A tryptophan sits in the middle of the site we are looking at, on a helix of a HEPN domain-containing protein from Pseudomonadota. That protein is our target, and facing it is a minibinder of 63 residues.

Here is the target sequence: MDEKNNHYKELMSRMNSAHDQQFYLEACWFAYTVLEDRLLSALRQSGGPTYANHRPIRMLGKKMQEIRQRKRNDALLAAYFDDPLMDRIHKWKEDRNDLTHAMADGTKTMAEVDKAAYLLSMSAKKLVKDVCAAARRLKKNREKA

And here is the starting binder: MSKKKIEAELKGGKFYITVNGEPTPNARQIIASAMASDEDTPENNEIRAALHEAQREDERESQ

In silico complex, binder last:
Amino acid sequence: MDEKNNHYKELMSRMNSAHDQQFYLEACWFAYTVLEDRLLSALRQSGGPTYANHRPIRMLGKKMQEIRQRKRNDALLAAYFDDPLMDRIHKWKEDRNDLTHAMADGTKTMAEVDKAAYLLSMSAKKLVKDVCAAARRLKKNREKA
Amino acid sequence: MSKKKIEAELKGGKFYITVNGEPTPNARQIIASAMASDEDTPENNEIRAALHEAQREDERESQ
Repeated sequence: MDEKNNHYKELMSRMNSAHDQQFYLEACWFAYTVLEDRLLSALRQSGGPTYANHRPIRMLGKKMQEIRQRKRNDALLAAYFDDPLMDRIHKWKEDRNDLTHAMADGTKTMAEVDKAAYLLSMSAKKLVKDVCAAARRLKKNREKA
Repeated sequence: MSKKKIEAELKGGKFYITVNGEPTPNARQIIASAMASDEDTPENNEIRAALHEAQREDERESQ
């Protein structure tokens, strides 16, 4: 059966291309979409992509919260989406929020905004790779079971 | 009261955003806000949907 979900790989390619073209906010948007897609994959491999009442888990923060809860009773999920990795995702999300706030209240110049967006995009590159690897390993080990 | 219609196009790896059919000087802020909030509001969801639709359209044109 062909692997149907190469969507996150295309998103990673778009992220890297945008960064290389100095479109740092676009790169951050693509990084965000990779994170959401791969956390959804982790949820699918650890009890399903919805809450128990079948409502969708839509937001990045909500997906993270649900993964943290499921880790209590799922050793494979806990092994691959360990606390250090979850903390790195949280830190990136908070840095993203800080940039958005600074843009809205005018506390940074355009050059300072560009520098902050560049740094956020750079930090995303390693993070996104590590999250994709974690989701891939979880899926592979579930399929062996 | 009036609703703002947000649309997006992805060209050459960059988003071009319109509000009520007109280019907006706030495009960078709109992108940043779309990825920043954990709040599931209709406004945030409209922006995210517009960015995702622009991605899908670009994928079709690239095929």

All the structures and binding outcomes that follow come from a model, and none has been measured.

The tryptophan is target Trp29, and the binder surrounds it with Phe15 from its second strand, Met35 from its first helix, and Arg48, Leu51, His52 and Gln55 from its second helix. The first helix also lies along target Arg96, Thr100, Met103 and Ala104, and the acidic loop after it reaches target Arg58 and Lys93. A script picks the edits, and each trial is made on, and compared with, the best design so far, which I call the parent.

Trial 1 is p.Asp38Glu, and predicted affinity rises. In that acidic loop, the aspartate hydrogen-bonds to the backbone of target Gly61 and pairs with target Lys93. Glutamate, one methylene longer, keeps the hydrogen bond and moves its salt bridge to target Arg96, against which binder Ala36 now also packs. The extra reach seems to suit this basic patch, and we carry Glu38 forward.

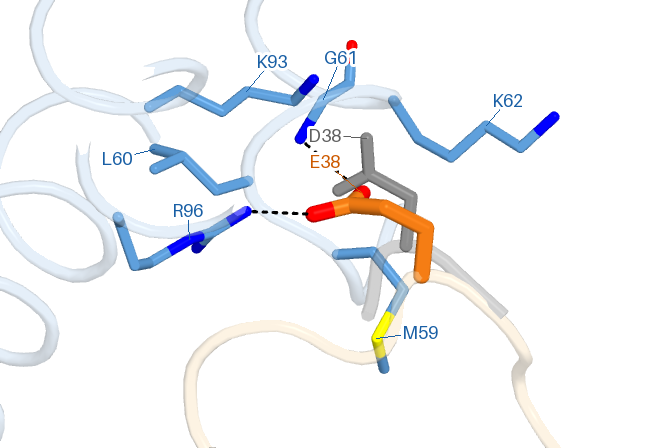
Here is p.Asp38Glu, with the old side chain gray, the new one orange, and target residues including Gly61, Lys93 and Arg96 blue. Here and below, any dashes link polar atoms that lie close in one sampled model; the text counts only contacts that most of the models share.

Trial 2 combines p.Arg28Lys and p.His52Tyr, and the result is superior by the score. In the first helix, lysine still rests on target Leu25 but gives up arginine's salt bridge to target Asp114. Tyrosine meets target Trp29 and Thr33 as histidine does, while binder Lys14 loses its bridge to target Glu26. These contacts don't explain the gain, and we cannot divide the credit. Both edits join the parent.

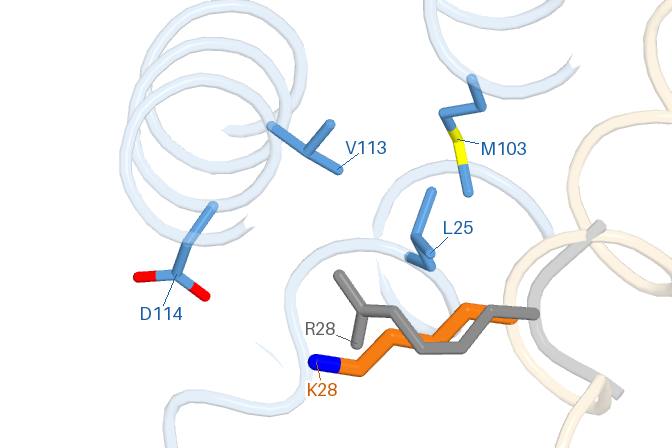
The edit p.Arg28Lys is shown with target Leu25, Met103 and Asp114.

With p.Ala36Val and p.Leu51Glu in trial 3, predicted affinity falls steeply. The variant cannot be placed reliably on the target, so we reason from the parent. There, binder Ala36 fits against target Arg96 and Thr100, and binder Leu51 covers target Trp29. A branched valine may crowd the first spot, and a carboxylate may be costly to bury at the second. Either could be responsible, and neither is kept.

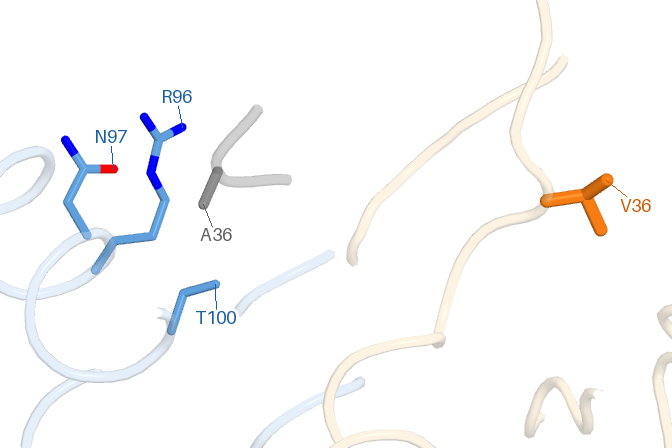
Laid onto the parent's pose, p.Ala36Val appears beside target Arg96, Asn97 and Thr100.

Trial 4 brings p.Ala36Lys and p.Asp58Glu, and predicted affinity decreases. Lysine keeps alanine's contact with target Thr100 but leaves target Arg96, while position 58, in the second helix, stays paired with target Arg14. Some new contacts form nearby, but binder Gln29 lets go of target Ala104, and binder Glu38 loses its hydrogen bond to target Gly61. Perhaps a long cation beside an arginine unsettles the first helix, though the edits aren't separated. The parent stands.

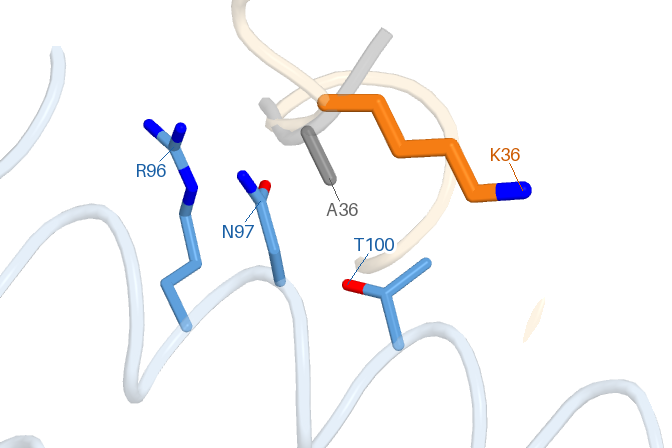
Target Arg96, Asn97 and Thr100 are drawn around p.Ala36Lys.

In trial 5, the variant with p.Gly13Leu and p.Ala36Gln is far inferior by the score. No dependable binding arrangement emerges. In the parent, Gly13 sits in the loop between the strands, just brushing target Ala18, Phe23, Glu26 and Phe30, and Ala36 lies against a target helix. Both edits add bulk where there may be little room, and both are dropped.

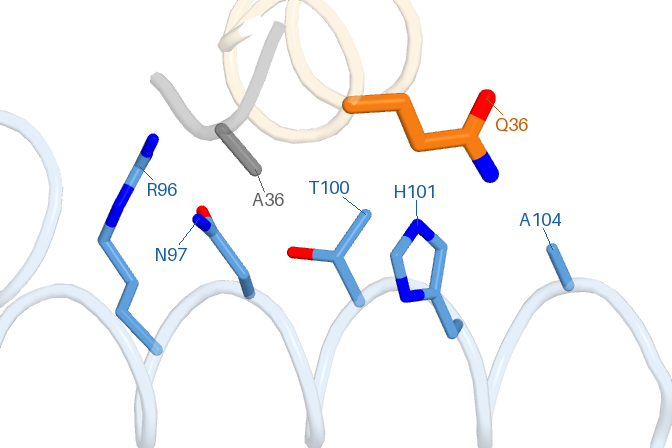
This view shows p.Ala36Gln with target Arg96, Thr100 and His101.

Trial 6 makes three edits, p.Gly13Gln, p.Glu43Ile and p.Glu59Arg, and predicted affinity decreases sharply. Again the binder's placement is uncertain. In the parent's second helix, Glu43 has no lasting target contact and Glu59 only grazes target His7, Leu11 and Arg14. With Gly13 also lightly engaged, lost contacts hardly account for so large a drop. We keep the parent.

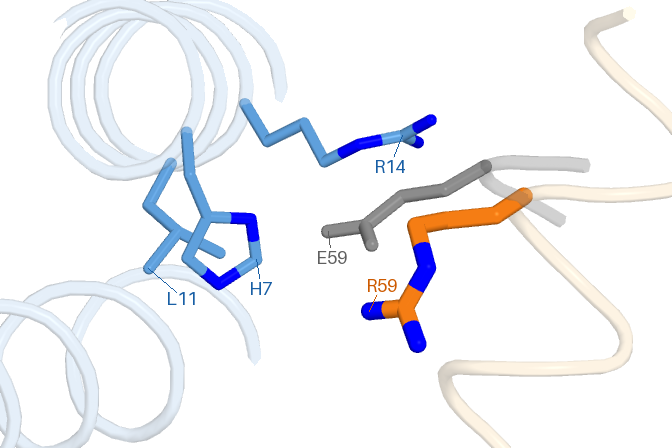
Here p.Glu59Arg is overlaid on the parent's pose, near target His7, Leu11 and Arg14.

Trial 7 takes p.Gly13Gln alone, and predicted affinity falls a long way. This one edit is enough to leave the binder without a trustworthy fit, so it could account for trial 6. Why should such a peripheral residue matter? Glycine can adopt backbone angles that strain other residues, and it needs almost no space. I infer that the loop depends on one of those properties, which would also fit the leucine variant. Gly13 stays.

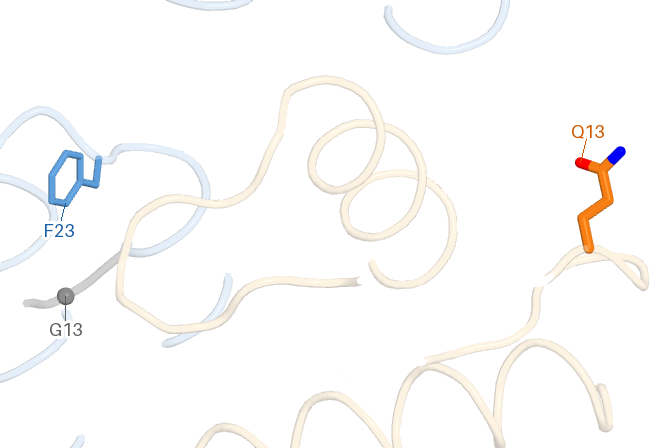
The edit p.Gly13Gln, superimposed on the parent's pose, is shown with target Phe23.

For trial 8 we have p.Gln29Leu, p.Ala36Ser and p.Gln55Met, and predicted affinity increases. Leucine gives up a hydrogen bond to the backbone of target Ala104 but keeps nonpolar contact with that residue and target Met103. Serine, still small, retains the packing against target Arg96 and Thr100 and adds a hydrogen bond to the threonine.

Methionine trades glutamine's hydrogen bond to target Trp29 for packing across target Trp29, Phe30 and Thr33, and binder Ala34 now touches the tryptophan too. Matching nonpolar side chains to nonpolar surface plausibly helps, but no single edit can claim the gain. All three go into the parent.

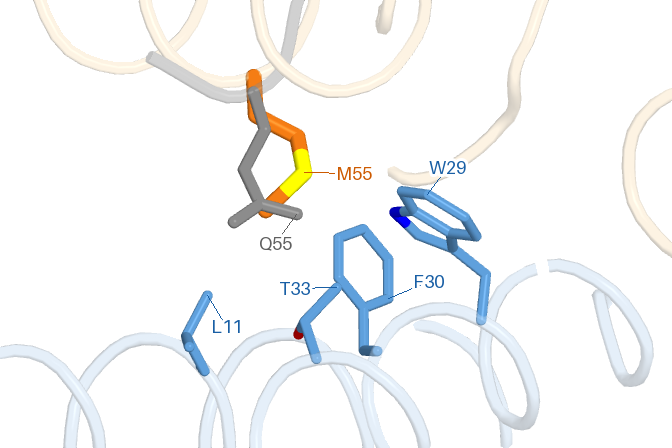
We see p.Gln55Met among target Leu11, Trp29, Phe30 and Thr33.

Trial 9, with p.Phe15Tyr, p.Ala32Val and p.Asn45Gln, is greatly inferior by the score. The modelled complex is too uncertain to read. In the parent, Ala32 nestles against target Thr100 and Met103, close enough for its backbone to hydrogen-bond to the threonine, so valine might force the helices apart. But binder Phe15, against target Glu26 and Trp29, changes too, as does the peripheral Asn45. None of the edits is retained.

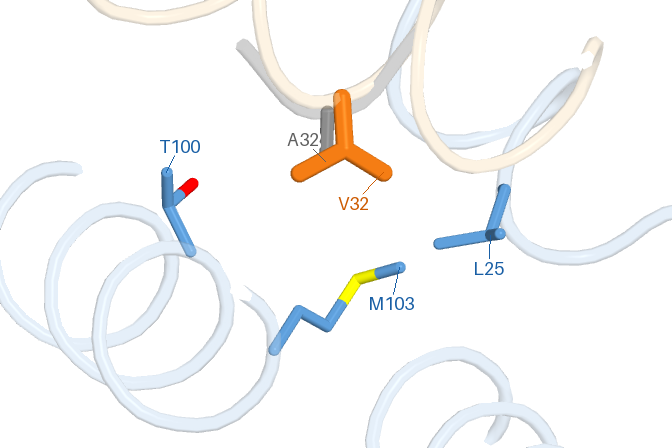
Target Leu25, Thr100 and Met103 are shown around p.Ala32Val.

Trial 10 applies p.Gly13Gln to the current parent, and predicted affinity falls heavily once more. The glycine makes only glancing contact around target Gln21 and Phe23, yet without it there is no convincing placement. The gains of trial 8 evidently don't compensate, and the edit is discarded.

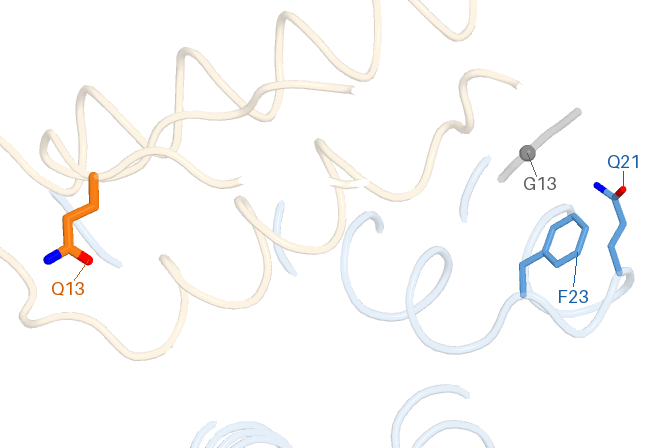
Placed on the parent's pose, p.Gly13Gln is drawn with target Gln21 and Phe23.

Trial 11 pairs p.Leu29Tyr with p.Leu51Gln, and predicted affinity decreases greatly. Tyrosine holds on to target Ala104 but loses target Met103. Glutamine still touches target Trp29 and even hydrogen-bonds to it, yet binder Ala34 and Arg48 both come away from that ring. Binder Met55 picks up target Leu11. The new contacts apparently don't repay the lost packing, whichever edit is responsible, and the parent remains.

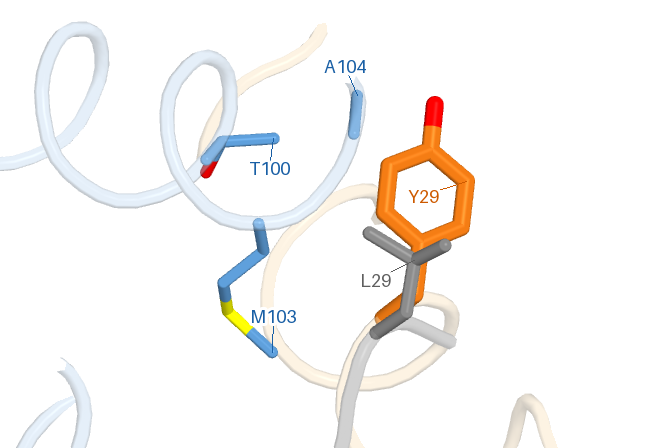
Here is p.Leu29Tyr next to target Thr100, Met103 and Ala104.

In trial 12, p.Leu10Thr, p.Leu51Gln and p.Asp58Glu give a design far inferior by the score. It has no reliable bound structure. The parent's Leu10, on the first strand, lies against target Phe30, and its Leu51 against target Trp29, so two aromatic rings are offered more polar partners. That seems a likelier cause than lengthening the acid opposite target Arg14, although Glu58 has never been tried alone. We leave all three behind.

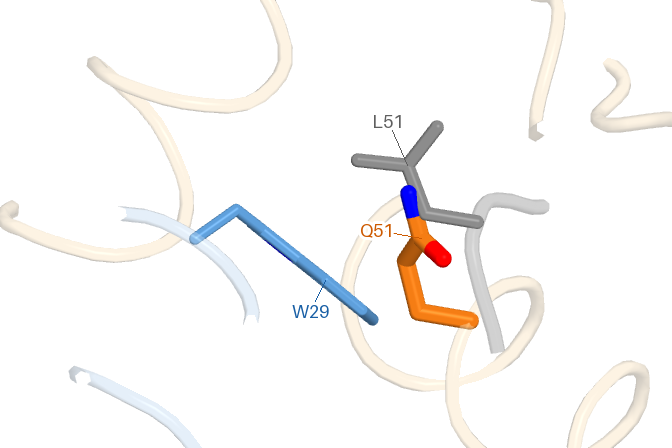
The edit p.Leu51Gln is shown beside target Trp29.

Trial 13 introduces p.Lys14Leu, p.Phe15Tyr and p.Asp40Asn, and predicted affinity falls. Leucine rests on target Phe23 as lysine does. Tyrosine gains target Phe30 and a hydrogen bond to target Trp29, but position 15 loses its backbone hydrogen bond to target Glu26. Neutral asparagine keeps target Met59 and forfeits the salt bridge to target Arg58. Those polar losses may outweigh the additions, and the parent is unchanged.

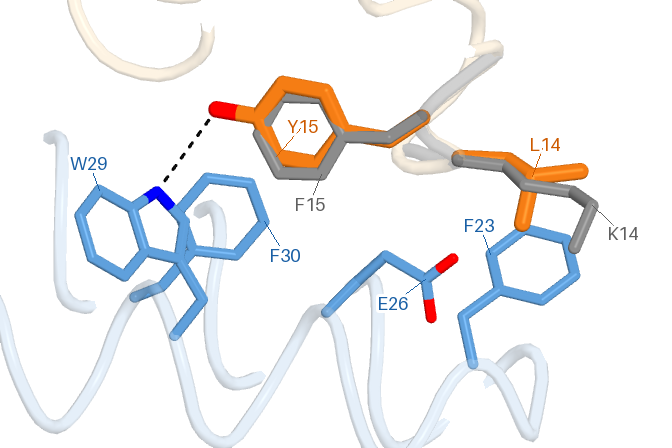
Both p.Phe15Tyr and p.Lys14Leu appear with target Phe23, Glu26, Trp29 and Phe30.

Trial 14 is p.Glu59Arg by itself, and predicted affinity holds about level. Where glutamate only skims target His7 and Arg14, arginine lies against target Glu10 and forms a salt bridge with it. An ion pair at the rim competes with water, which may be why it earns so little. The edit is not adopted.

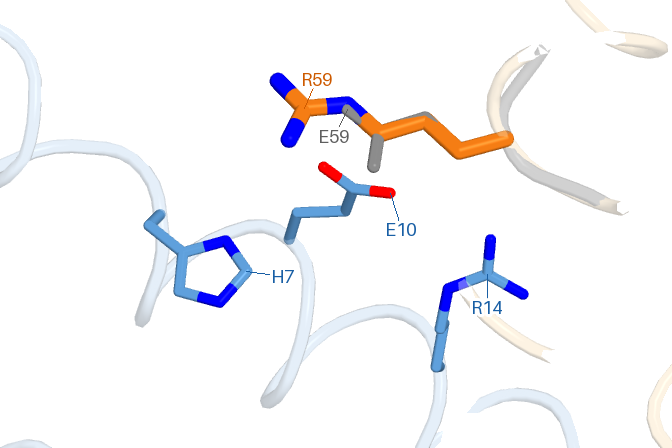
This close-up shows p.Glu59Arg with target His7, Glu10 and Arg14.

With p.Asn45Asp, trial 15 is roughly equal to the parent by the score. The asparagine, in the second helix, scarcely reaches target Arg58 and Met59. Aspartate forms a salt bridge with that arginine, but binder Arg48 now sits close to the same positive charge. Attraction and repulsion may cancel, and Asn45 stays.

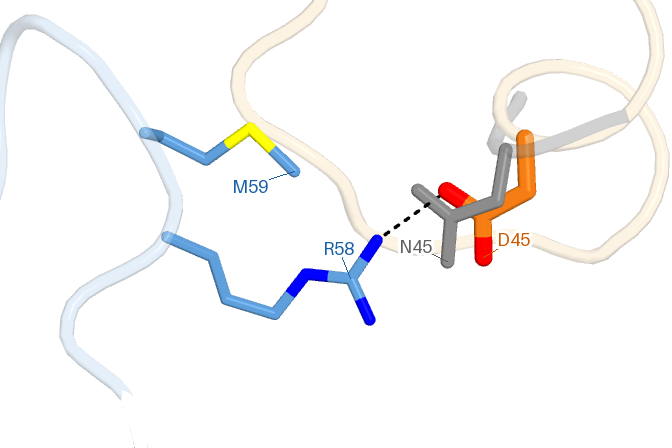
Target Arg58 and Met59 are drawn beside p.Asn45Asp.

Trial 16 joins p.Gly12Asp to p.Glu59Arg, and predicted affinity is essentially unchanged. Aspartate preserves the loop's backbone hydrogen bond to target Gln21, and arginine again pairs with target Glu10. Notice that position 12 appears to accept a side chain, at least this one, so neighbouring glycines need not be equally sensitive. Neither edit is carried forward.

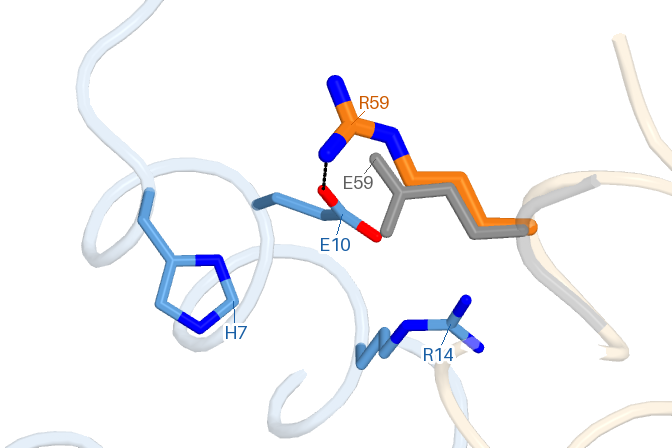
Here p.Glu59Arg is seen with target His7, Glu10 and Arg14.

The best design overall is therefore the one from trial 8, carrying p.Arg28Lys, p.Gln29Leu, p.Ala36Ser, p.Asp38Glu, p.His52Tyr and p.Gln55Met. Its predicted affinity is far above that of the start, and its interface is modelled with confidence.

Here is its sequence: MSKKKIEAELKGGKFYITVNGEPTPNAKLIIASAMSSEEDTPENNEIRAALYEAMREDERESQ

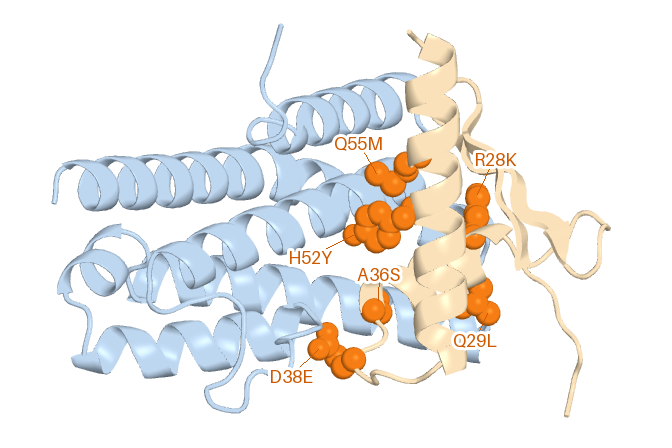
The whole final complex has the target in pale blue, the binder in pale orange, and side chains changed from the start as orange spheres.

So what does this target want? The predictions favor a largely nonpolar cover over target Trp29 and Phe30, supplied by binder Leu10, Phe15, Ala34, Met35, Leu51, Tyr52 and Met55, with Arg48 alongside. Against the target helix bearing Thr100 and Met103, they favor leucine at binder position 29 and small residues at 32 and 36, here alanine and serine. Most of these preferences are inferred from grouped edits, and some positions, including binder Met35, were never varied.

Around that core, the favored design has binder Glu38 and Asp40 facing target Arg96 and Arg58, binder Asp58 facing target Arg14, and backbone hydrogen bonds to target Gln21 and Glu26. Extra salt bridges from binder positions 45 and 59 bring no clear predicted gain. The predictions argue tentatively against polar replacements for binder Leu10 and Leu51 and against bulk at 32 and 36, and most directly for keeping the glycine at binder position 13.